Side-chain replacements in an 81-residue minibinder against a restriction endonuclease from Anaerolineae

The target is a restriction endonuclease, or one domain of it, from Anaerolineae; enzymes of this class cut DNA. The binder is a three-helix minibinder with a short loop at its amino terminus.

Target sequence: MAFKKQHVEKWIAAEFPGEKLVSMVASGLWTVDYSGTGSRNPGDHRRTELVASLGLDQELQISPFYSTTFYALTEKQIILGTRSGFSNRPKDIIHAAPLDGLIIHWFDDTVGPNRSRNFVTIFSDGKWRADKTGLTALGRPLKNSTADEFVKALGSHAKQVLNP
Starting binder sequence: DEDFDEDDIDWLYIKAYQFFFGGRRYSADELREMIDIMEIFRRAFRRFRRRNRHRDRRRYDATEALIELFLRSLRRELRRL

Predicted complex (target, then binder):
């Protein structure tokens, strides 16, 4: 099933009673396409260069072993969680941190017909993660993508990377 | 009312491709879970299709055929274990 806001709302209500989901986005290390070409696309290289240019401490990197994830933004915090494999539902909390000090650098890339939004998330405690979300499926824009809503909801926490 | 939409159809094509061409092996428990989810998916798709019966008939016929193929193939794989 597609990863949907109402499933994340239910999960937030269970994990953090009384807390309201503001926005969310599916994330991961693989492209949304079916080819499995993830780490070889130009956006992956550019994301790696961004990490290097930010001087991020490799010991603070949240494990890249987590390959199927999501971000949830509430009124109090940002949460990185896992998605269940086939059912595609929120599962476990990987990391959660207050919003004060959160920075998410982002940029979009295109490889053939596929578009992705890349993230370098720096949590308030200095831990960080580099990942992405797909903007297309089967070469077409996702009709119900939350990626634009997520960046908008982040407001000043989101920093678009403009690379000449 | 119903939460099924066109993104769920795209999810189906991605998951079917991964199953048929991804080269991964699946445990019996994983196959049973996939079958259960695909049966729920098929019911949701049929409700969605009834709401949209005057739209995109060719695509929805192909989607129905893919769901049935995927279920048959999952059940076959489970029997081989």
């Amino acid at each position: 099933m597609a990863f949907k806001k109402q499933h994340v709302e239910k999960w937030i209500a269970a994990e953090f009673p009384g807390e309201k989901l503001v926005s969310m986005v599916a994330s991961g290390l693989w492209t949304v396409d079916y080819s499995g070409t993830g780490s070889r696309n130009p956006g992956d290289h550019r994301r790696t260069e961004l990490v290097a240019s930010l001087g991020l401490d490799q010991e603070l990197q949240i494990s890249p072993f987590y390959s199927t994830t999501f971000y949830a933004l509430t009124e109090k915090q940002i949460i990185l969680g896992t998605r269940s494999g086939f059912s595609n539902r929120p599962k476990d909390i990987i990391h959660a941190a207050p919003l004060d000090g959160l920075i998410i650098h982002w940029f979009d890339d295109t490889v053939g017909p596929n578009r992705s939004r890349n993230f370098v998330t720096i949590f308030s405690d200095g831990k960080w993660r580099a990942d992405k979300t797909g903007l297309t499926a089967l070469g077409r824009p996702l009709k119900n993508s939350t990626a634009d809503e997520f960046v908008k909801a982040l407001g000043s926490h989101a920093k678009q990377v403009l690379n000449p | 009312d119903e939460d099924f939409d066109e993104d769920d159809i795209d999810w189906l094509y991605i998951k079917a491709y991964q199953f048929f061409f991804g080269g991964r092996r699946y445990s019996a428990d994983e196959l049973r879970e996939m079958i259960d989810i695909m049966e729920i998916f098929r019911r949701a798709f049929r409700r969605f299709r009834r709401r949209n019966r005057h739209r995109d008939r060719r695509r929805y016929d192909a989607t129905e055929a893919l769901i049935e193929l995927f279920l048959r193939s999952l059940r076959r794989e489970l029997r081989r274990l």

All structures and binding effects described here are computed from models, and none has been tested by experiment. The site combines three parts of the target: the amino-terminal stretch from Met1 to His7, the loop from Ser84 to Arg89 with Phe86 at its center, and the segment from Ala137 to Ser145. It offers positive charge at Lys4, Arg89, Arg140 and Lys143, and nonpolar surface at Met1, Phe86 and Leu138. In the starting binder, the acidic loop and first helix face the charged parts, while residues from all three helices, including Met34, Ile37 and Phe70, lie against the target's Phe86. Each candidate below is compared with the reference, the best design so far.

Candidate 1. The replacements are leucine in place of Phe4, glutamate in place of Asp8 and leucine in place of Phe70. In the starting binder, Phe4 in the loop lies near the target's Met1 and Lys4. Asp8 on helix 1 hydrogen-bonds to the backbone of Ala2 and forms a salt bridge with Lys4, and Phe70 on helix 3 rests against Phe86. Should these replacements be adopted, the target is predicted to be held much more weakly, so the reference stays. The model gives no reliable placement for the new side chains. Two aromatic rings are lost together, which may matter, but the three effects cannot be separated.

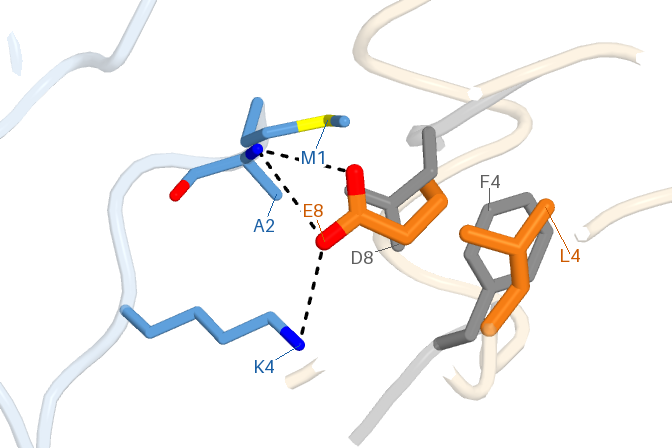
Glutamate in place of Asp8 and leucine in place of Phe4, near target residues Met1, Ala2 and Lys4; the old side chains are gray, the new ones orange and the target's residues blue. Each close-up shows one of several predicted models, with close polar atoms joined by dashes; only those that persist from model to model count as bonds in the text.

Candidate 2. Tyrosine comes in place of both Trp11 and Phe70. Trp11, on helix 1, hydrogen-bonds to the backbone of the target's Met1 and covers Met1, Ala2 and Phe86; Phe70 touches Phe86 from helix 3. The modeled complex suggests that the pair, versus the reference, loosens binding to the target, and the reference is kept. No trustworthy contacts can be read for either tyrosine. Both replacements keep an aromatic ring but add a hydroxyl group, and the one at position 11 is also smaller, a plausible cost on a largely nonpolar surface.

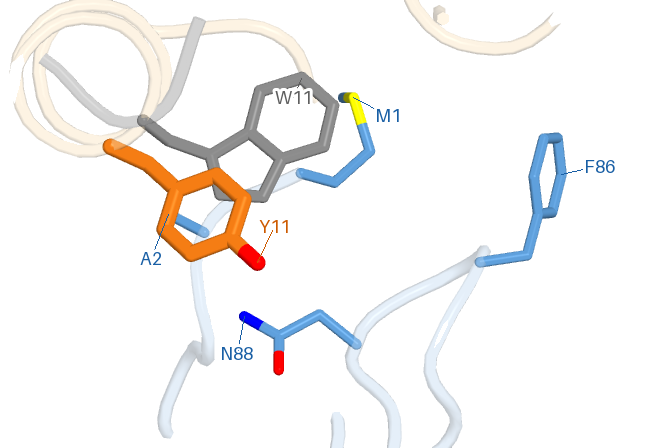
Tyrosine in place of Trp11, with target residues Met1, Ala2, Phe86 and Asn88.

Candidate 3. Arginine comes in place of Gln18 and threonine in place of Ile37. Gln18, on helix 1, has no steady contact with the target, while Ile37, on helix 2, sits against Phe86 and Ser87. When introduced into this binder, the two replacements are predicted to improve binding to the target, and both carry forward. Thr37 still covers Phe86 and Ser87, and Arg18 gains no steady contact. Elsewhere, the binder's Glu2 now reaches His7 and Arg89, and Asp7 touches Leu142, whereas Asp3 loses its hydrogen bonds to Lys4 and Gln6. Threonine's mix of methyl and hydroxyl groups may suit a phenylalanine beside a serine.

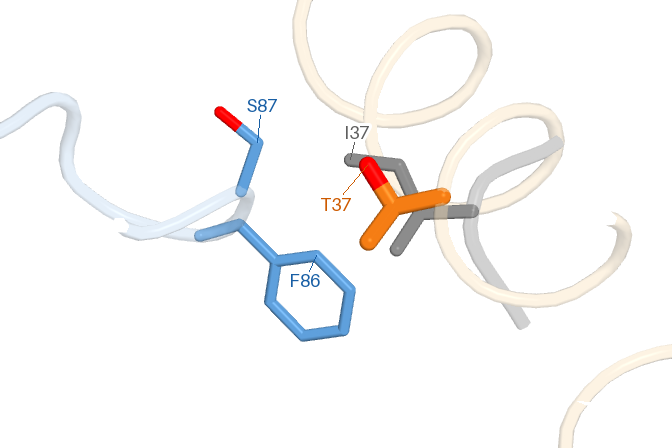
Threonine in place of Ile37, with target residues Phe86 and Ser87.

Candidate 4. Lysine comes in place of Asp5, asparagine in place of Asp10 and leucine in place of Phe70. Asp5, in the loop, forms a salt bridge with the target's Lys4 and a hydrogen bond with Asn144. Asp10, on helix 1, pairs with Arg140 and touches Ala137 and Leu138, and Phe70 again lies on Phe86. Consider this set, which is predicted to worsen binding greatly; the reference does not change. The new interface is too uncertain to describe. Charge offers a likely reason: Lys5 would repel Lys4, and Asn10 cannot form a salt bridge with Arg140.

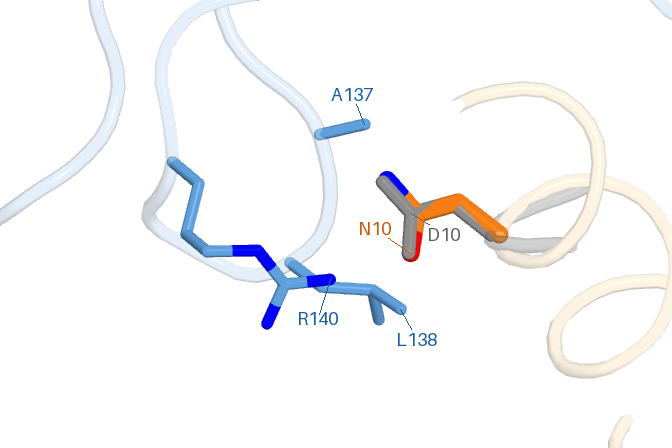
Asparagine in place of Asp10, laid onto the earlier design's pose, with target residues Ala137, Leu138 and Arg140.

Candidate 5. Glutamine comes in place of Glu2, asparagine in place of Asp3 and tyrosine in place of Asp7. Glu2 bonds to the target's His7 and Arg89, and Asp3 lies against Lys4 and Gln6, both from the loop. Asp7, on helix 1, hydrogen-bonds to the backbone of Lys143 and Asn144 and touches Leu142. Should the three be adopted, the target is predicted to be held far more weakly, and the reference remains as it was. The model does not settle on a dependable arrangement. Three negative charges disappear from a region facing several positive ones, which probably contributes.

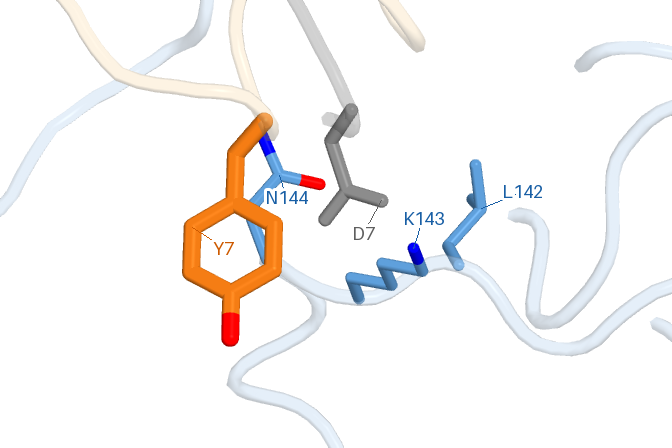
Tyrosine in place of Asp7, with target residues Leu142, Lys143 and Asn144.

Candidate 6. Valine comes in place of Asp1 and tryptophan in place of Phe41. Asp1, at the start of the loop, only approaches the target's Gln6, while Phe41, on helix 2, covers Met1. The modeled complex suggests that this pair, versus the reference, tightens binding to the target, and both replacements carry forward. Val1 now hydrogen-bonds to Gln6 through its own backbone, and Trp41 spans Met1, Phe86 and Ser87. Trp11 shifts toward Ala137 and Leu142, leaving Phe86. The larger ring at position 41 may explain its added contacts, though the gain belongs to the pair.

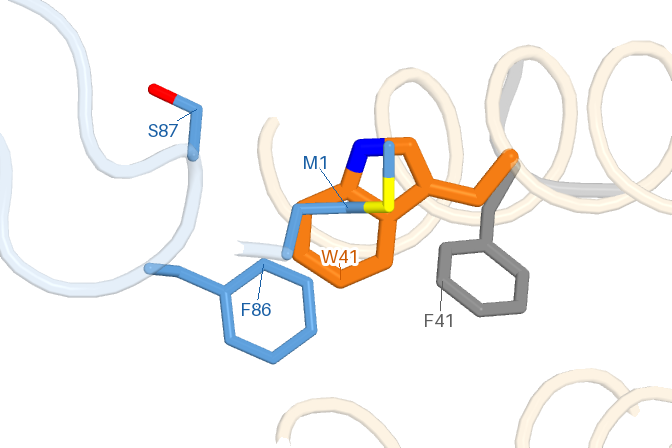
Tryptophan in place of Phe41, with target residues Met1, Phe86 and Ser87.

Candidate 7. Aspartate returns in place of Val1, and asparagine comes in place of Asp3. Val1 holds the target's Gln6 by a backbone hydrogen bond; Asp3 lies close to Met1, Lys4 and Gln6 without a firm contact. When introduced into this binder, the pair is predicted to have almost no effect on binding to the target, so the reference is retained. Asp1 keeps the backbone bond and Asn3 gains a hydrogen bond to Gln6, while Trp41 loses touch with Ser87. A backbone bond depends little on the side chain, which may be why position 1 tolerates the change here.

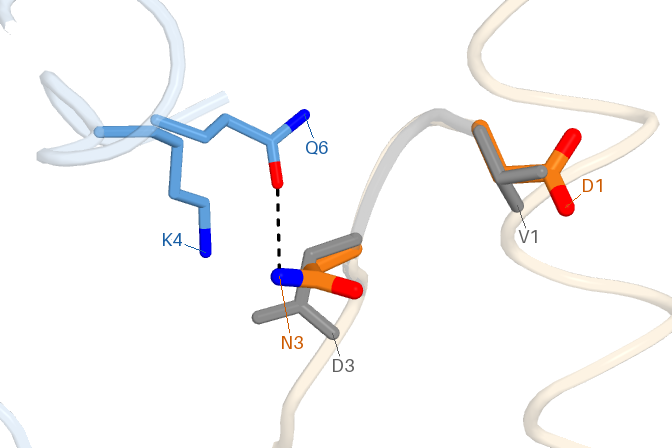
Asparagine in place of Asp3 and aspartate in place of Val1, with target residues Lys4 and Gln6.

Candidate 8. Aspartate comes in place of Glu6 and histidine in place of Phe70. Glu6, on helix 1, lies near the target's Lys143, and Phe70 rests on Phe86. Consider this pair, which is predicted to worsen binding by a wide margin; the reference stands. No dependable contacts emerge. Asp6 keeps the negative charge on a shorter side chain, while His70 puts a more polar ring against Phe86, so the latter is the likelier source of trouble, though the two are not tested apart.

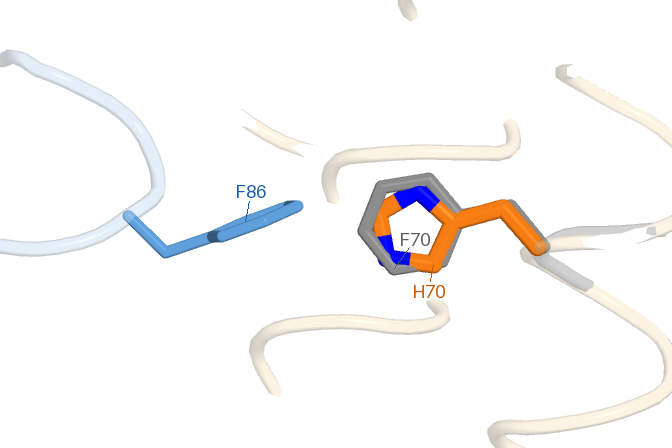
Histidine in place of Phe70, laid onto the earlier design's pose, with target residue Phe86.

Candidate 9. Leucine comes in place of Arg18, phenylalanine in place of Trp41 and leucine in place of Phe70. Arg18 comes close to the target's Tyr34, Trp41 covers Met1, Phe86 and Ser87, and Phe70 covers Phe86. Should these be adopted, the target is predicted to be held much more weakly, and the reference is not replaced. Here the new contacts are visible: Leu18 touches Trp30, Phe41 keeps only Met1, and Leu70 still meets Phe86. The whole binder shifts, however, losing Val1's bond to Gln6 and Asp5's salt bridge with Lys4. The contacts do not show which replacement causes the shift.

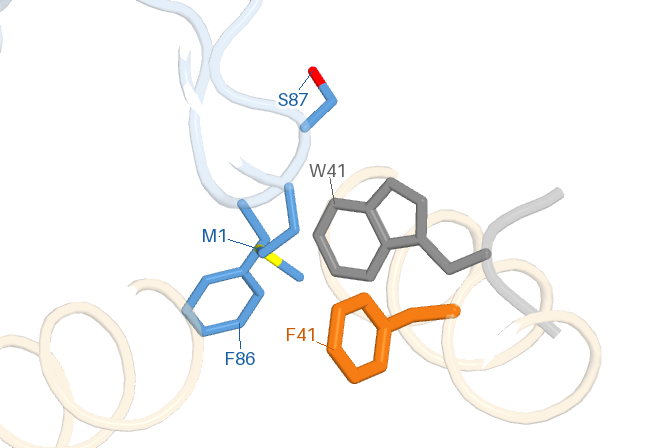
Phenylalanine in place of Trp41, with target residues Met1, Phe86 and Ser87.

Candidate 10. Tyrosine comes in place of Glu2, Glu6 and Ile14. Glu2 bonds to the target's His7 and Arg89, Glu6 lies near Lys143, and Ile14, on helix 1, sits against Tyr34 and Leu138. The modeled complex suggests that the trio, versus the reference, loosens binding to the target severely, so nothing carries forward. The tyrosines' positions cannot be trusted. Two negative charges near Arg89 and Lys143 are gone, a probable part of the loss.

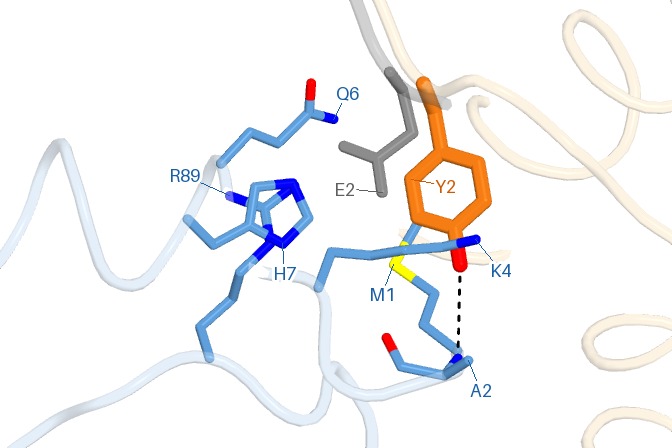
Tyrosine in place of Glu2, with target residues Met1, Ala2, Lys4, Gln6, His7 and Arg89.

Candidate 11. Tyrosine comes in place of Thr37 and phenylalanine in place of Trp41. Both old residues are on helix 2: Thr37 touches the target's Phe86 and Ser87, and Trp41 touches these and Met1. When introduced into this binder, the pair is predicted to impair binding to the target strongly, and the reference holds. The resulting pose is unreliable. Tyr37 is much larger than threonine or the original isoleucine and may not fit beside Phe86.

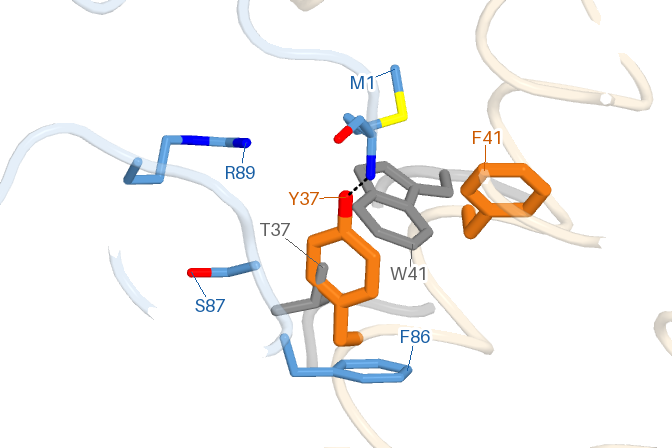
Tyrosine in place of Thr37 and phenylalanine in place of Trp41, with target residues Met1, Phe86, Ser87 and Arg89.

Candidate 12. Glutamine comes in place of Glu2, leucine in place of Phe4 and lysine in place of Ile14. Glu2 bonds to the target's His7 and Arg89, Phe4 covers Met1, and Ile14 lies on Tyr34 and Leu138. Consider this trio, which is predicted to worsen binding heavily; the reference persists. No new contact can be assigned with confidence. Gln2 cannot form a salt bridge with Arg89, and Lys14 brings charge to a mostly nonpolar contact, so either may contribute.

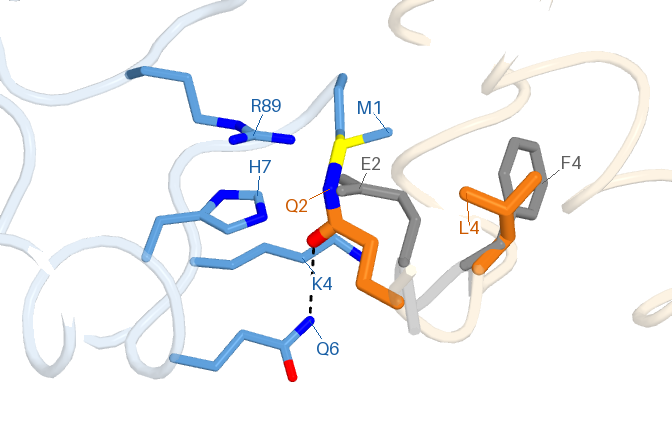
Glutamine in place of Glu2 and leucine in place of Phe4, with target residues Met1, Lys4, Gln6, His7 and Arg89.

Candidate 13. Glutamine comes in place of Val1 and phenylalanine in place of Asp10. Val1 holds the target's Gln6 through its backbone, and Asp10 pairs with Arg140 while touching Leu138. Should both be adopted, the target is predicted to be held far more weakly, leaving the reference in place. The model offers no clear interface. Phe10 lacks the charge that pairs with Arg140, a likely though unisolated cause.

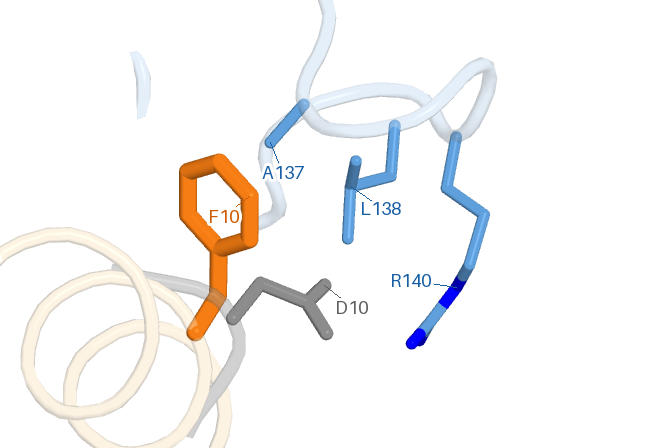
Phenylalanine in place of Asp10, with target residues Ala137, Leu138 and Arg140.

Candidate 14. Tyrosine comes in place of Trp11 and glutamate in place of Met34. Trp11 now covers the target's Met1, Ala2, Ala137 and Leu142, and Met34, on helix 2, lies on Phe86. The modeled complex suggests that the pair, versus the reference, greatly loosens binding to the target, and the reference is unaltered. Where the new side chains go remains unclear. Glu34 would set a negative charge against a nonpolar ring, and Tyr11 offers less surface than tryptophan; both are reasonable suspects.

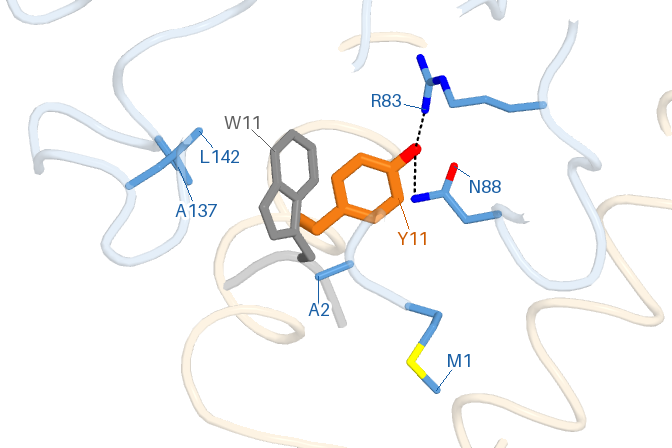
Tyrosine in place of Trp11, with target residues Met1, Ala2, Arg83, Asn88, Ala137 and Leu142.

Candidate 15. Glutamine comes in place of Asp7, arginine in place of Leu12 and aspartate in place of Glu33. Asp7 hydrogen-bonds to the backbone of the target's Lys143 and Asn144 and touches Leu142. Leu12, on helix 1, comes near Met1, and Glu33, on helix 2, comes near Ser84 and Ser87. When introduced into this binder, the trio is predicted to impair binding to the target markedly, so the reference carries on. Its contacts cannot be resolved. Gln7 loses the negative charge beside Lys143, which may be one factor among three.

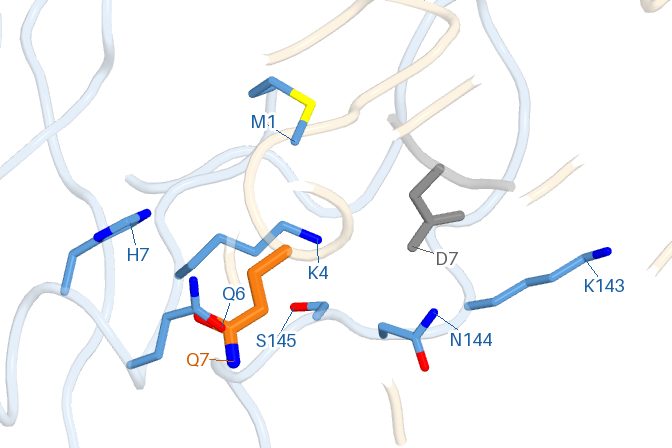
Glutamine in place of Asp7, laid onto the earlier design's pose, with target residues Met1, Lys4, Gln6, His7, Lys143, Asn144 and Ser145.

Candidate 16. Asparagine comes in place of Asp3, phenylalanine in place of Trp41 and serine in place of Ile67. Asp3 lies near the target's Met1, Lys4 and Gln6, Trp41 covers Met1, Phe86 and Ser87, and Ile67, on helix 3, has no steady contact. Consider this trio, which is predicted to improve binding; all three carry forward. Asn3 now hydrogen-bonds to Gln6 through both backbone and side chain. Phe41 keeps Met1, Ser67 stays without steady contact, Glu6 gains a salt bridge with Lys143, and Trp11 hydrogen-bonds to the backbone of Met1 and Phe86. Asp5 loses its salt bridge with Lys4. An amide at position 3 suits the amide of Gln6, but the credit is shared.

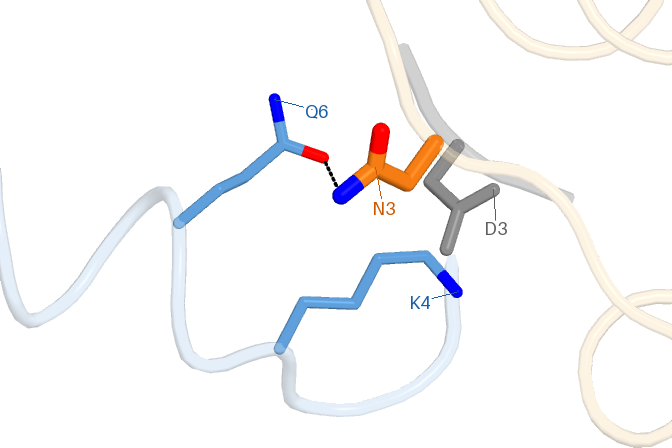
Asparagine in place of Asp3, with target residues Lys4 and Gln6.

The sixteenth candidate is the best design overall, and its binding is predicted to be far better than that of the starting binder. It differs from the start by Val1, Asn3, Arg18, Thr37 and Ser67; position 41 is phenylalanine again.

Final binder sequence: VENFDEDDIDWLYIKAYRFFFGGRRYSADELREMIDTMEIFRRAFRRFRRRNRHRDRRRYDATEALSELFLRSLRRELRRL

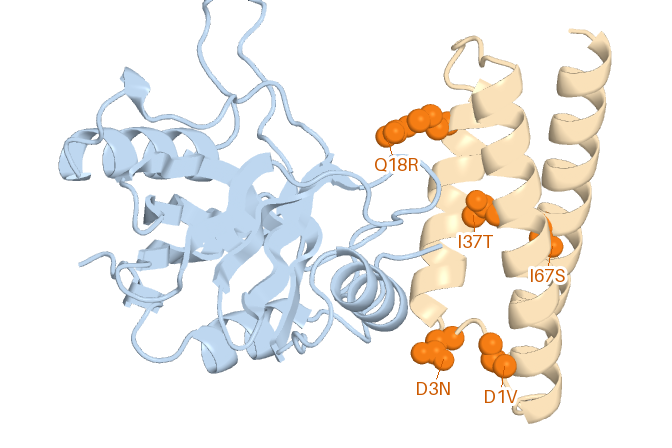
The whole final complex, with the target pale blue, the binder pale orange and the side chains that differ from the start shown as orange spheres.

What this target wants from a binder, as far as the predictions favor, is negative charge and nonpolar surface, each in its place. Acidic side chains suit positions 2, 7, 8 and 10. Glu2 meets His7 and Arg89, Asp7 the backbone of Lys143 and Asn144, and Asp8 Lys4 and the backbone of Ala2. Asp10 ends against Ala137 and Leu138, without its earlier salt bridge. Every set that neutralizes position 2, 7 or 10 is predicted to bind worse, though always alongside other changes. Position 3 is different: asparagine appears in a losing, a neutral and a winning set, and it can bond to Gln6.

Around the target's Met1 and Phe86, the predictions favor keeping Phe4, Trp11, Met34 and Phe70. Leucine, tyrosine and histidine at position 70 all occur in losing sets, as does tyrosine at position 11. Position 41 accepts phenylalanine or tryptophan, depending on its companions. Position 37 seems to favor a modest side chain such as threonine, and position 14 a nonpolar one. The things to avoid are positive charge facing Lys4, charged groups against Phe86 and bulky rings at position 37. Because no replacement is tested alone, these remain leanings rather than rules.